Engineer: The target is a bacterial CENP-V/GFA domain-containing protein, and the site covers its N-terminal segment and neighbouring strands and loops.

Target sequence: MIHSGSCHCGGVLFTVNYEPVELTTCDCSLCIKRNALMVKVPEAALSLQEGHELLATYEWNSRMAKHHFCRQCGIYVFHRKRAAPDHFGVNVFCLDGFDVGSLPVRATDGKGMSVVSDAPRDEWPGPRPSGIRGTPKEIATPSY

Starting minibinder, 77 residues: QTFLEELGEGAREAGLTLNPRRYRDIENPENLAPGDRELFERLRAQVRSGQVTTVEQYLAVYRELRHINQRFRQRQQ

The predicted pose of the binder on its target:
Amino acid sequence: MIHSGSCHCGGVLFTVNYEPVELTTCDCSLCIKRNALMVKVPEAALSLQEGHELLATYEWNSRMAKHHFCRQCGIYVFHRKRAAPDHFGVNVFCLDGFDVGSLPVRATDGKGMSVVSDAPRDEWPGPRPSGIRGTPKEIATPSY
Amino acid sequence: QTFLEELGEGAREAGLTLNPRRYRDIENPENLAPGDRELFERLRAQVRSGQVTTVEQYLAVYRELRHINQRFRQRQQ
Repeated sequence: MIHSGSCHCGGVLFTVNYEPVELTTCDCSLCIKRNALMVKVPEAALSLQEGHELLATYEWNSRMAKHHFCRQCGIYVFHRKRAAPDHFGVNVFCLDGFDVGSLPVRATDGKGMSVVSDAPRDEWPGPRPSGIRGTPKEIATPSY
Repeated sequence: QTFLEELGEGAREAGLTLNPRRYRDIENPENLAPGDRELFERLRAQVRSGQVTTVEQYLAVYRELRHINQRFRQRQQ
């Protein structure tokens, strides 16, 4: 089953071709403020369909995690994971037809992470572009 | 049964879960600009005639509804 997902204003539209078996939370300083419940999905399973121009990115700490939100409505949609960079965390409340209550929740420990000095990055670190043969699995990295 | 309900059910049968109720404000094509009314009616006819059967085709219809809805909201301002 492929699930569509979106931010609140509908400007960011994506799909997830994956059936998760658990949800995750994190208690790091960013995740506490986002109050998000995540599903971990392989990068190839997440596809950005519309709204490349509305995606913004936030990086902190080691800057390996790429946090994406809609610049128009502020909704955090997904992030590239630091510890598993071939995976994304997807805000489960942005997914359509998904029964959040049916899955166990696993807590991850983020309290040891800190904000490091900002080193500029000039790359937009969105999902990878689609176009690889077979089932569409890749997501275009937007150019601003 | 409304078009948006048919769209959601048809997409689900093809293996795609949508939220078509997001576009409830444009379901009455009389509220749309003439070009978007014609586009909406064409999309509806394509779904109802069985021309739309795959996940990719349902996503294409859903993206066009997003575009119509975006233009509709811009005119409300």

How do they meet?

Analyst: Every structure and outcome here comes from computation, with nothing measured in an assay. In a binder loop, Gly15 and Thr17 form backbone hydrogen bonds along the target's Ile2 to Ser4 stretch, and Arg22 reaches target Ser6, Cys7 and His8. The binder's third helix lies against target Ile2, Leu13, Thr15, Gln49 and Glu50. Each step mutates the reference, meaning the best binder so far, and is compared with it.

Engineer: Does binding get worse or better with glycine 15 to tyrosine and histidine 67 to methionine?

Analyst: Far worse, the prediction says. Gly15 bonds to the backbone of target Ile2, while His67 in the third helix only grazes target Glu50. The variant has no reliable placement. A bulky ring may disturb the loop, but neither mutation is tested alone.

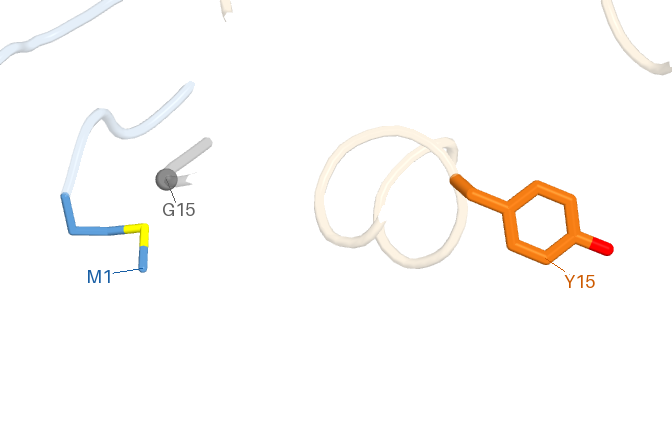
Glycine 15 to tyrosine near target Met1, overlaid on the reference pose, with the old side chain gray, the new orange and target residues blue. The close-ups each come from a single predicted structure, whose polar contacts are dashed; a bond that most other predictions lack is treated as absent in the text.

Engineer: Imagine glycine 15 to tyrosine with arginine 66 to serine. How would affinity compare?

Analyst: Much lower predicted affinity, with no dependable binding mode. Arg66 bonds to the backbone of target Gly10 and Gly11 and forms a salt bridge with target Glu50. Serine lacks that reach and charge, though the tyrosine could also be responsible.

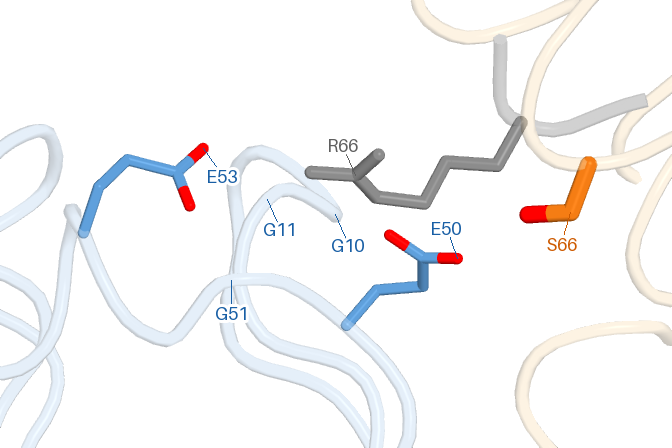
Arginine 66 to serine, overlaid on the reference pose, near target Gly10, Gly11 and Glu50.

Engineer: Does aspartate 25 to glycine with valine 55 to alanine sacrifice binding strength?

Analyst: No, predicted strength improves, and this becomes the reference. Loop position 25 has no lasting target contact either way. In the third helix, Val55 rests on target Ile2, which alanine only brushes. Binder Leu59 gains contact with target Gln49, and binder Arg63 shifts its hydrogen bond to that residue's backbone. A smaller side chain may let the helix settle differently, but the credit cannot be assigned.

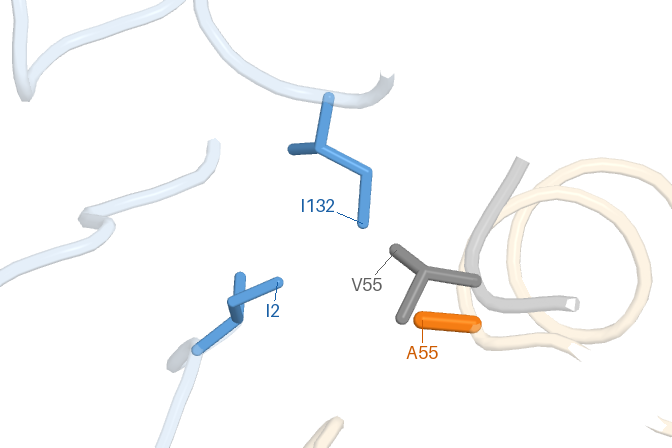
Valine 55 to alanine near target Ile2 and Ile132.

Engineer: Is leucine 18 to isoleucine bad news for binding?

Analyst: Yes, binding is predicted to weaken. Either loop residue only skims target Ser4 and Asp96, while binder Arg63 replaces Tyr62 against target Leu13. Branching near the backbone might alter the loop, but the contacts give no clear explanation.

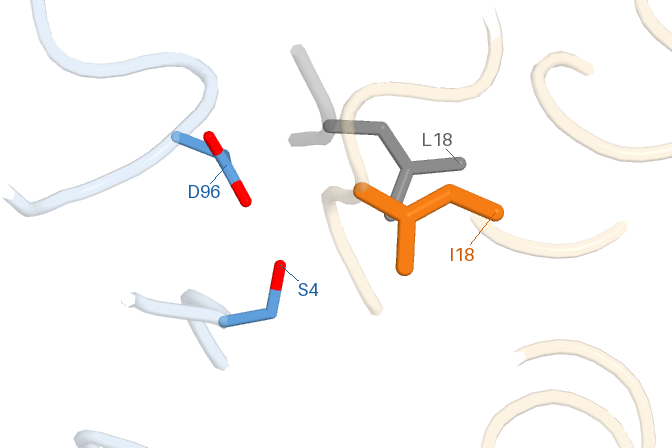
Leucine 18 to isoleucine near target Ser4 and Asp96.

Engineer: Would you expect leucine 59 to valine to destabilise the complex?

Analyst: Yes, severe destabilisation is expected. Leu59 extends from the third helix onto target Thr15 and Gln49, and with valine no convincing complex emerges. Both are hydrophobic, so leucine's length and shape probably matter, perhaps along with its greater preference for helices.

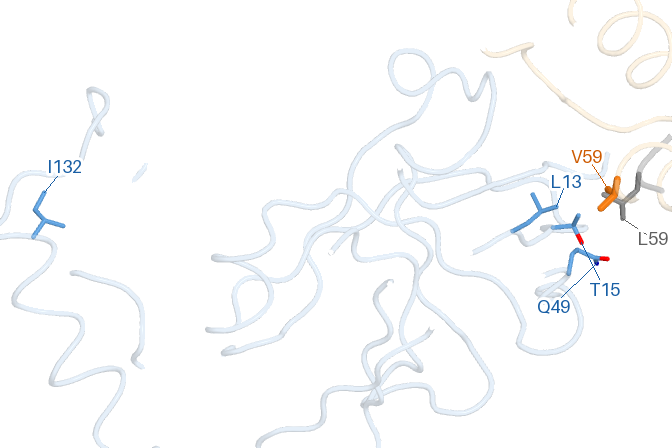
Leucine 59 to valine near target Leu13, Thr15 and Gln49.

Engineer: Tighter or looser after threonine 17 to asparagine, arginine 22 to proline and leucine 59 to arginine?

Analyst: Far looser, as modelled, and the binder's position becomes uncertain. Thr17 pairs with the target's backbone, Arg22 bonds to target Ser6, Cys7 and His8, and Leu59 supplies packing. Proline cannot replace arginine's hydrogen bonds, and position 59 acquires a charge, so several causes are plausible.

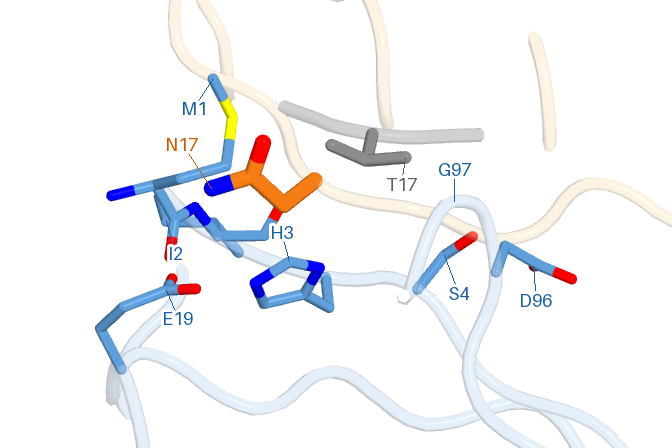
Threonine 17 to asparagine, overlaid on the reference pose, near target Ile2, Ser4 and Gly97.

Engineer: Is binding worse or better with glycine 15 to valine and arginine 22 to threonine?

Analyst: Much worse in the prediction, with no trustworthy arrangement. Valine may restrict the backbone where glycine meets target Ile2, and threonine is probably too short to reach the backbone of target Cys7 and His8. Either could unseat the loop.

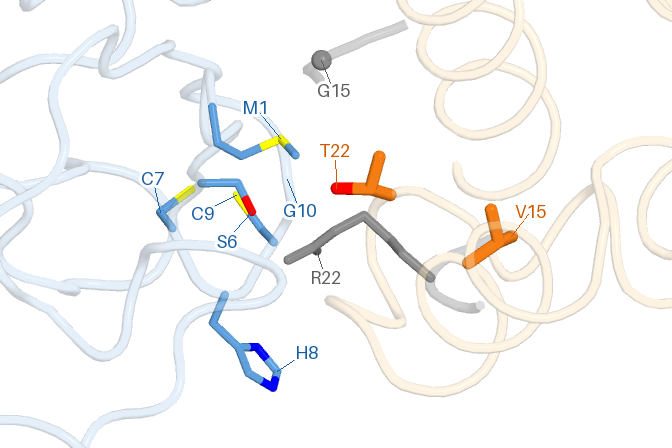
Arginine 22 to threonine and glycine 15 to valine, overlaid on the reference pose, near target Met1, Ser6, Cys7 and His8.

Engineer: Suppose the only difference is arginine 12 to methionine. How does affinity compare?

Analyst: Lower computed affinity than the reference. Arg12, in the first helix, hardly meets target Met1, whereas methionine nestles against it. The added contact does not explain the decline, and shows that more hydrophobic packing need not improve a design.

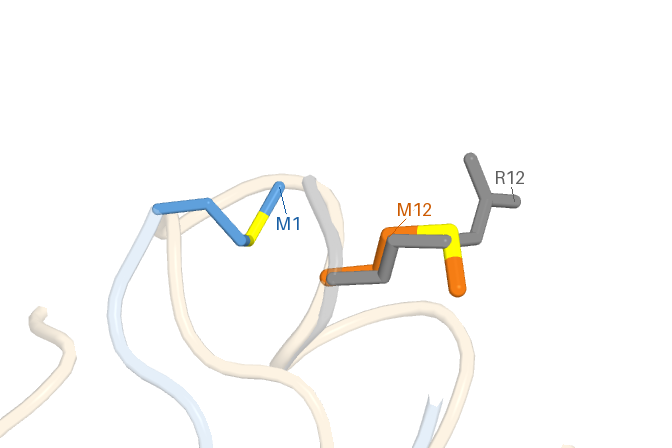
Arginine 12 to methionine near target Met1.

Engineer: Do leucine 16 to valine, asparagine 19 to isoleucine and arginine 22 to isoleucine sacrifice strength?

Analyst: Yes, a great deal of predicted strength, leaving no reliable pose. In the reference loop, Leu16 lies against target Ile2, Asn19 against target Asp96, and Arg22 donates hydrogen bonds. Isoleucine's side chain offers nothing to polar partners, which may contribute, though the effects are inseparable.

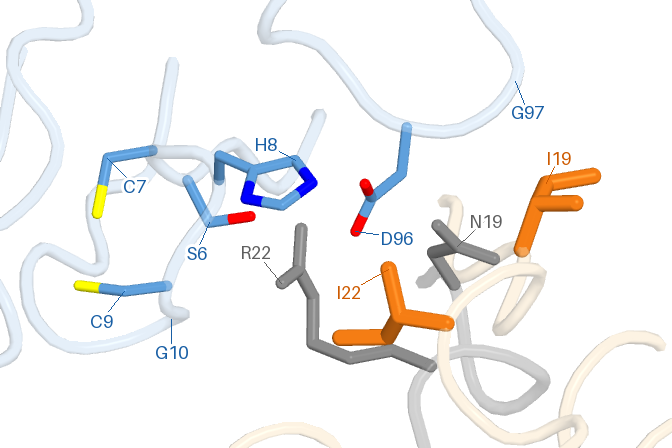
Arginine 22 and asparagine 19, each to isoleucine, near target Ser6, Cys7, His8 and Asp96.

Engineer: Is it bad news to combine leucine 7 to phenylalanine, threonine 17 to alanine and leucine 18 to isoleucine?

Analyst: No, it's good news for predicted binding, and all three enter the reference. Ala17 keeps the backbone bonds to target Ile2 and Ser4, trading contact with target Gly97 for Met1 and His3. Position 7, in the first helix, makes no steady contact, and position 18 stays marginal. Since Ile18 alone is unfavourable earlier, the gain probably comes from the other mutations or the combination.

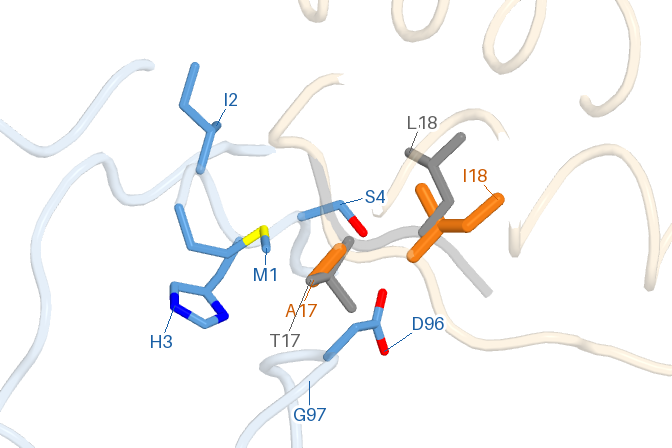
Threonine 17 to alanine and leucine 18 to isoleucine near target Met1, Ile2, His3 and Ser4.

Engineer: Would alanine 55 to serine with histidine 67 to phenylalanine destabilise the complex?

Analyst: Yes, the modelled complex is less stable. In this reference, His67 hydrogen bonds to target Glu50. Phenylalanine keeps the packing there but cannot make that bond, a plausible cost despite new contacts from binder Arg66. Ser55, like alanine, only grazes target Ile2, though its polarity may also count.

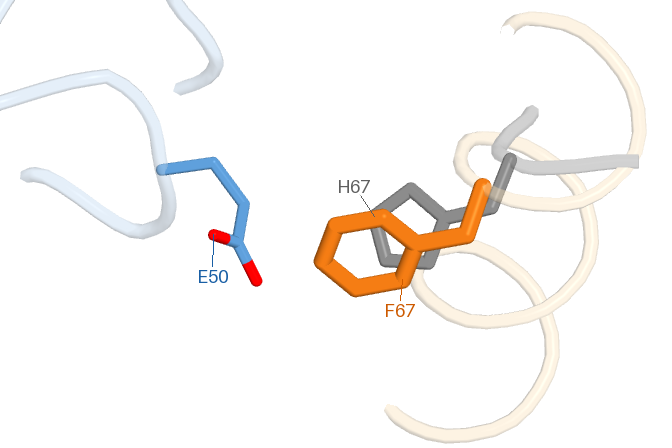
Histidine 67 to phenylalanine near target Glu50.

Engineer: Tighter or looser after arginine 21 to tyrosine?

Analyst: Neither, really, by prediction, so the reference stays. Neither residue holds a target contact at this loop position, which may explain the tolerance. Binder Ala17 loses its packing against target His3 without evident cost.

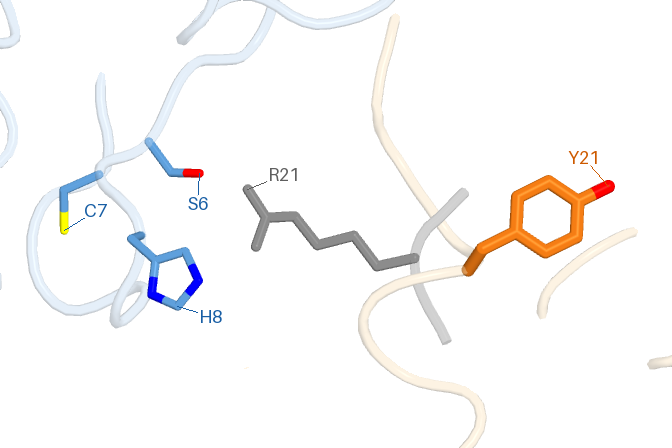
Arginine 21 to tyrosine near target Ser6, Cys7 and His8.

Engineer: Does binding get worse or better with alanine 17 to threonine, leucine 59 to arginine and histidine 67 to alanine?

Analyst: It is expected to be far worse, and the binder cannot be placed with confidence. Threonine fits at position 17 in earlier references, so suspicion falls more on replacing Leu59 against target Thr15 and Gln49, or removing His67's bond to target Glu50.

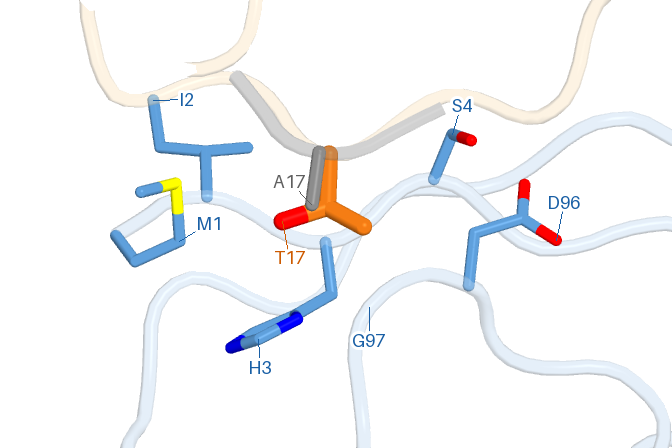
Alanine 17 to threonine, overlaid on the reference pose, near target Met1, Ile2, His3 and Ser4.

Engineer: Imagine changing only asparagine 31 to aspartate. How would affinity compare?

Analyst: Higher predicted affinity, making this the new reference. This loop position has no persistent target contact before or after, so contacts do not explain the gain. The added negative charge might act indirectly on the binder's own structure.

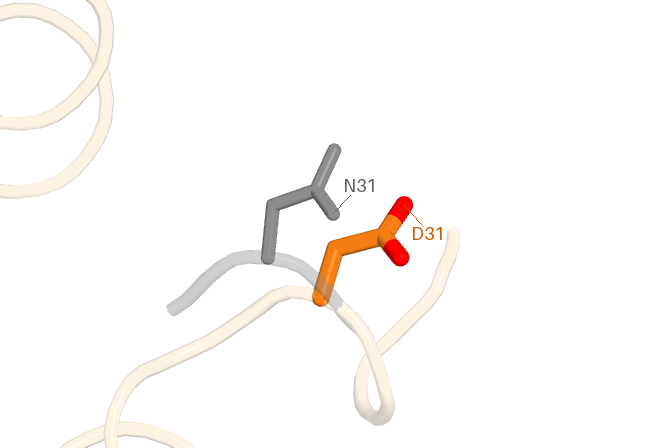
Asparagine 31 to aspartate, with no target residue close enough to draw.

Engineer: Do glycine 15 to tryptophan, leucine 16 to glutamine and arginine 22 to glutamate sacrifice strength?

Analyst: Yes, computed strength falls steeply, and no credible pose remains. The first two put bulk and polarity where the loop meets hydrophobic target Ile2. Glutamate cannot donate arginine's hydrogen bonds to the backbone of target Cys7 and His8. Any of these could matter.

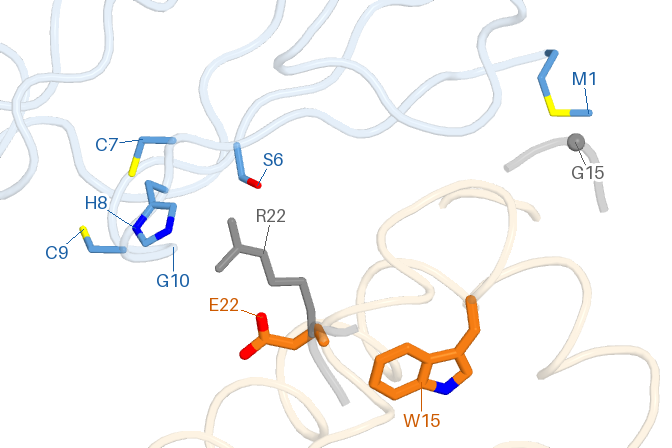
Arginine 22 to glutamate and glycine 15 to tryptophan, overlaid on the reference pose, near target Met1, Ser6, Cys7 and His8.

Engineer: Is isoleucine 18 to valine with arginine 22 to histidine bad news?

Analyst: Yes, predicted binding is weaker. His22 rests on target Ser6 but loses arginine's hydrogen bonds, while Val18 remains peripheral. Other bonds appear, including binder Asn19 to target Asp96, but binder Arg66 loses its salt bridge to target Glu50. Histidine's shorter reach is a plausible cause, though this step does not isolate it.

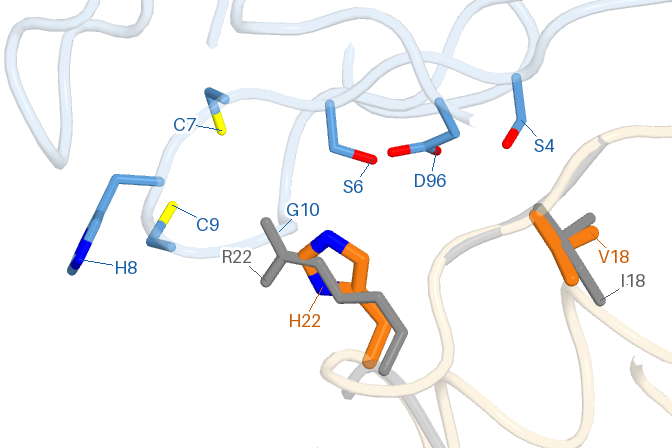
Arginine 22 to histidine and isoleucine 18 to valine near target Ser4, Ser6, Cys7, His8 and Asp96.

Engineer: Would arginine 12 to glycine, leucine 16 to lysine and leucine 59 to valine destabilise the complex?

Analyst: Yes, greatly, according to the prediction, which finds no secure placement. Val59 alone has a similar effect earlier and may suffice. Lysine also replaces a hydrophobic partner of target Ile2, and glycine could loosen the first helix, where Arg12 only brushes target Met1 and Gly97.

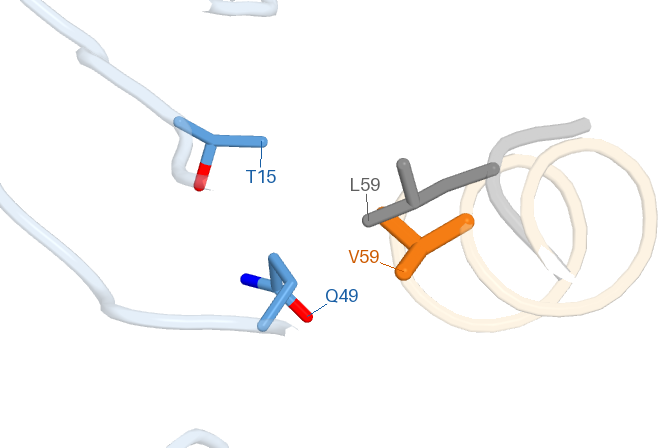
Leucine 59 to valine, overlaid on the reference pose, near target Thr15 and Gln49.

Engineer: Which design is best overall?

Analyst: The one carrying Phe7, Ala17, Ile18, Gly25, Asp31 and Ala55. It is predicted to bind far better than the start, with a confidently modelled interface.

Final sequence: QTFLEEFGEGAREAGLAINPRRYRGIENPEDLAPGDRELFERLRAQVRSGQVTTAEQYLAVYRELRHINQRFRQRQQ

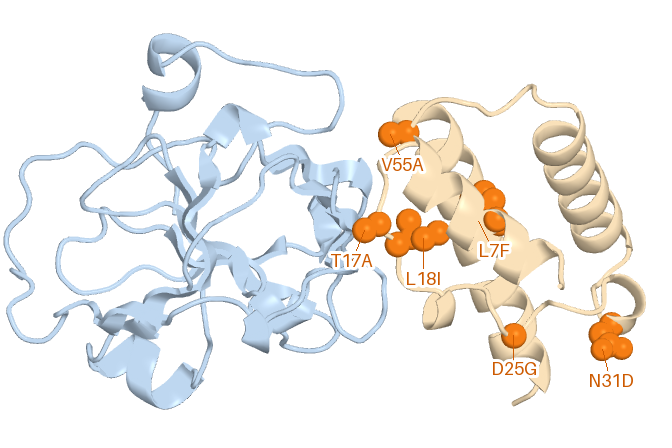
The final complex, with the target pale blue, the binder pale orange and side chains that differ from the start as orange spheres.

Engineer: What does this target want from a binder?

Analyst: The predictions favour a loop that pairs its backbone with target Ile2 and Ser4, using glycine at binder position 15, hydrophobic leucine at 16 and a small residue at 17. Binder Asn19 sits against target Asp96, and Arg22 provides a long hydrogen bond donor for target Ser6, Cys7 and His8.

On the third helix, they favour Leu59 against target Thr15 and Gln49, small Ala55, and Arg63, Arg66 and His67 offering positive charge or hydrogen bonds to target Glu50.

They argue against valine at binder position 59 and methionine at 12, each tested alone. Larger residues at 15, polar ones at 16, and replacements for Arg22 or His67 also look best avoided, although that evidence comes entirely from combined mutations.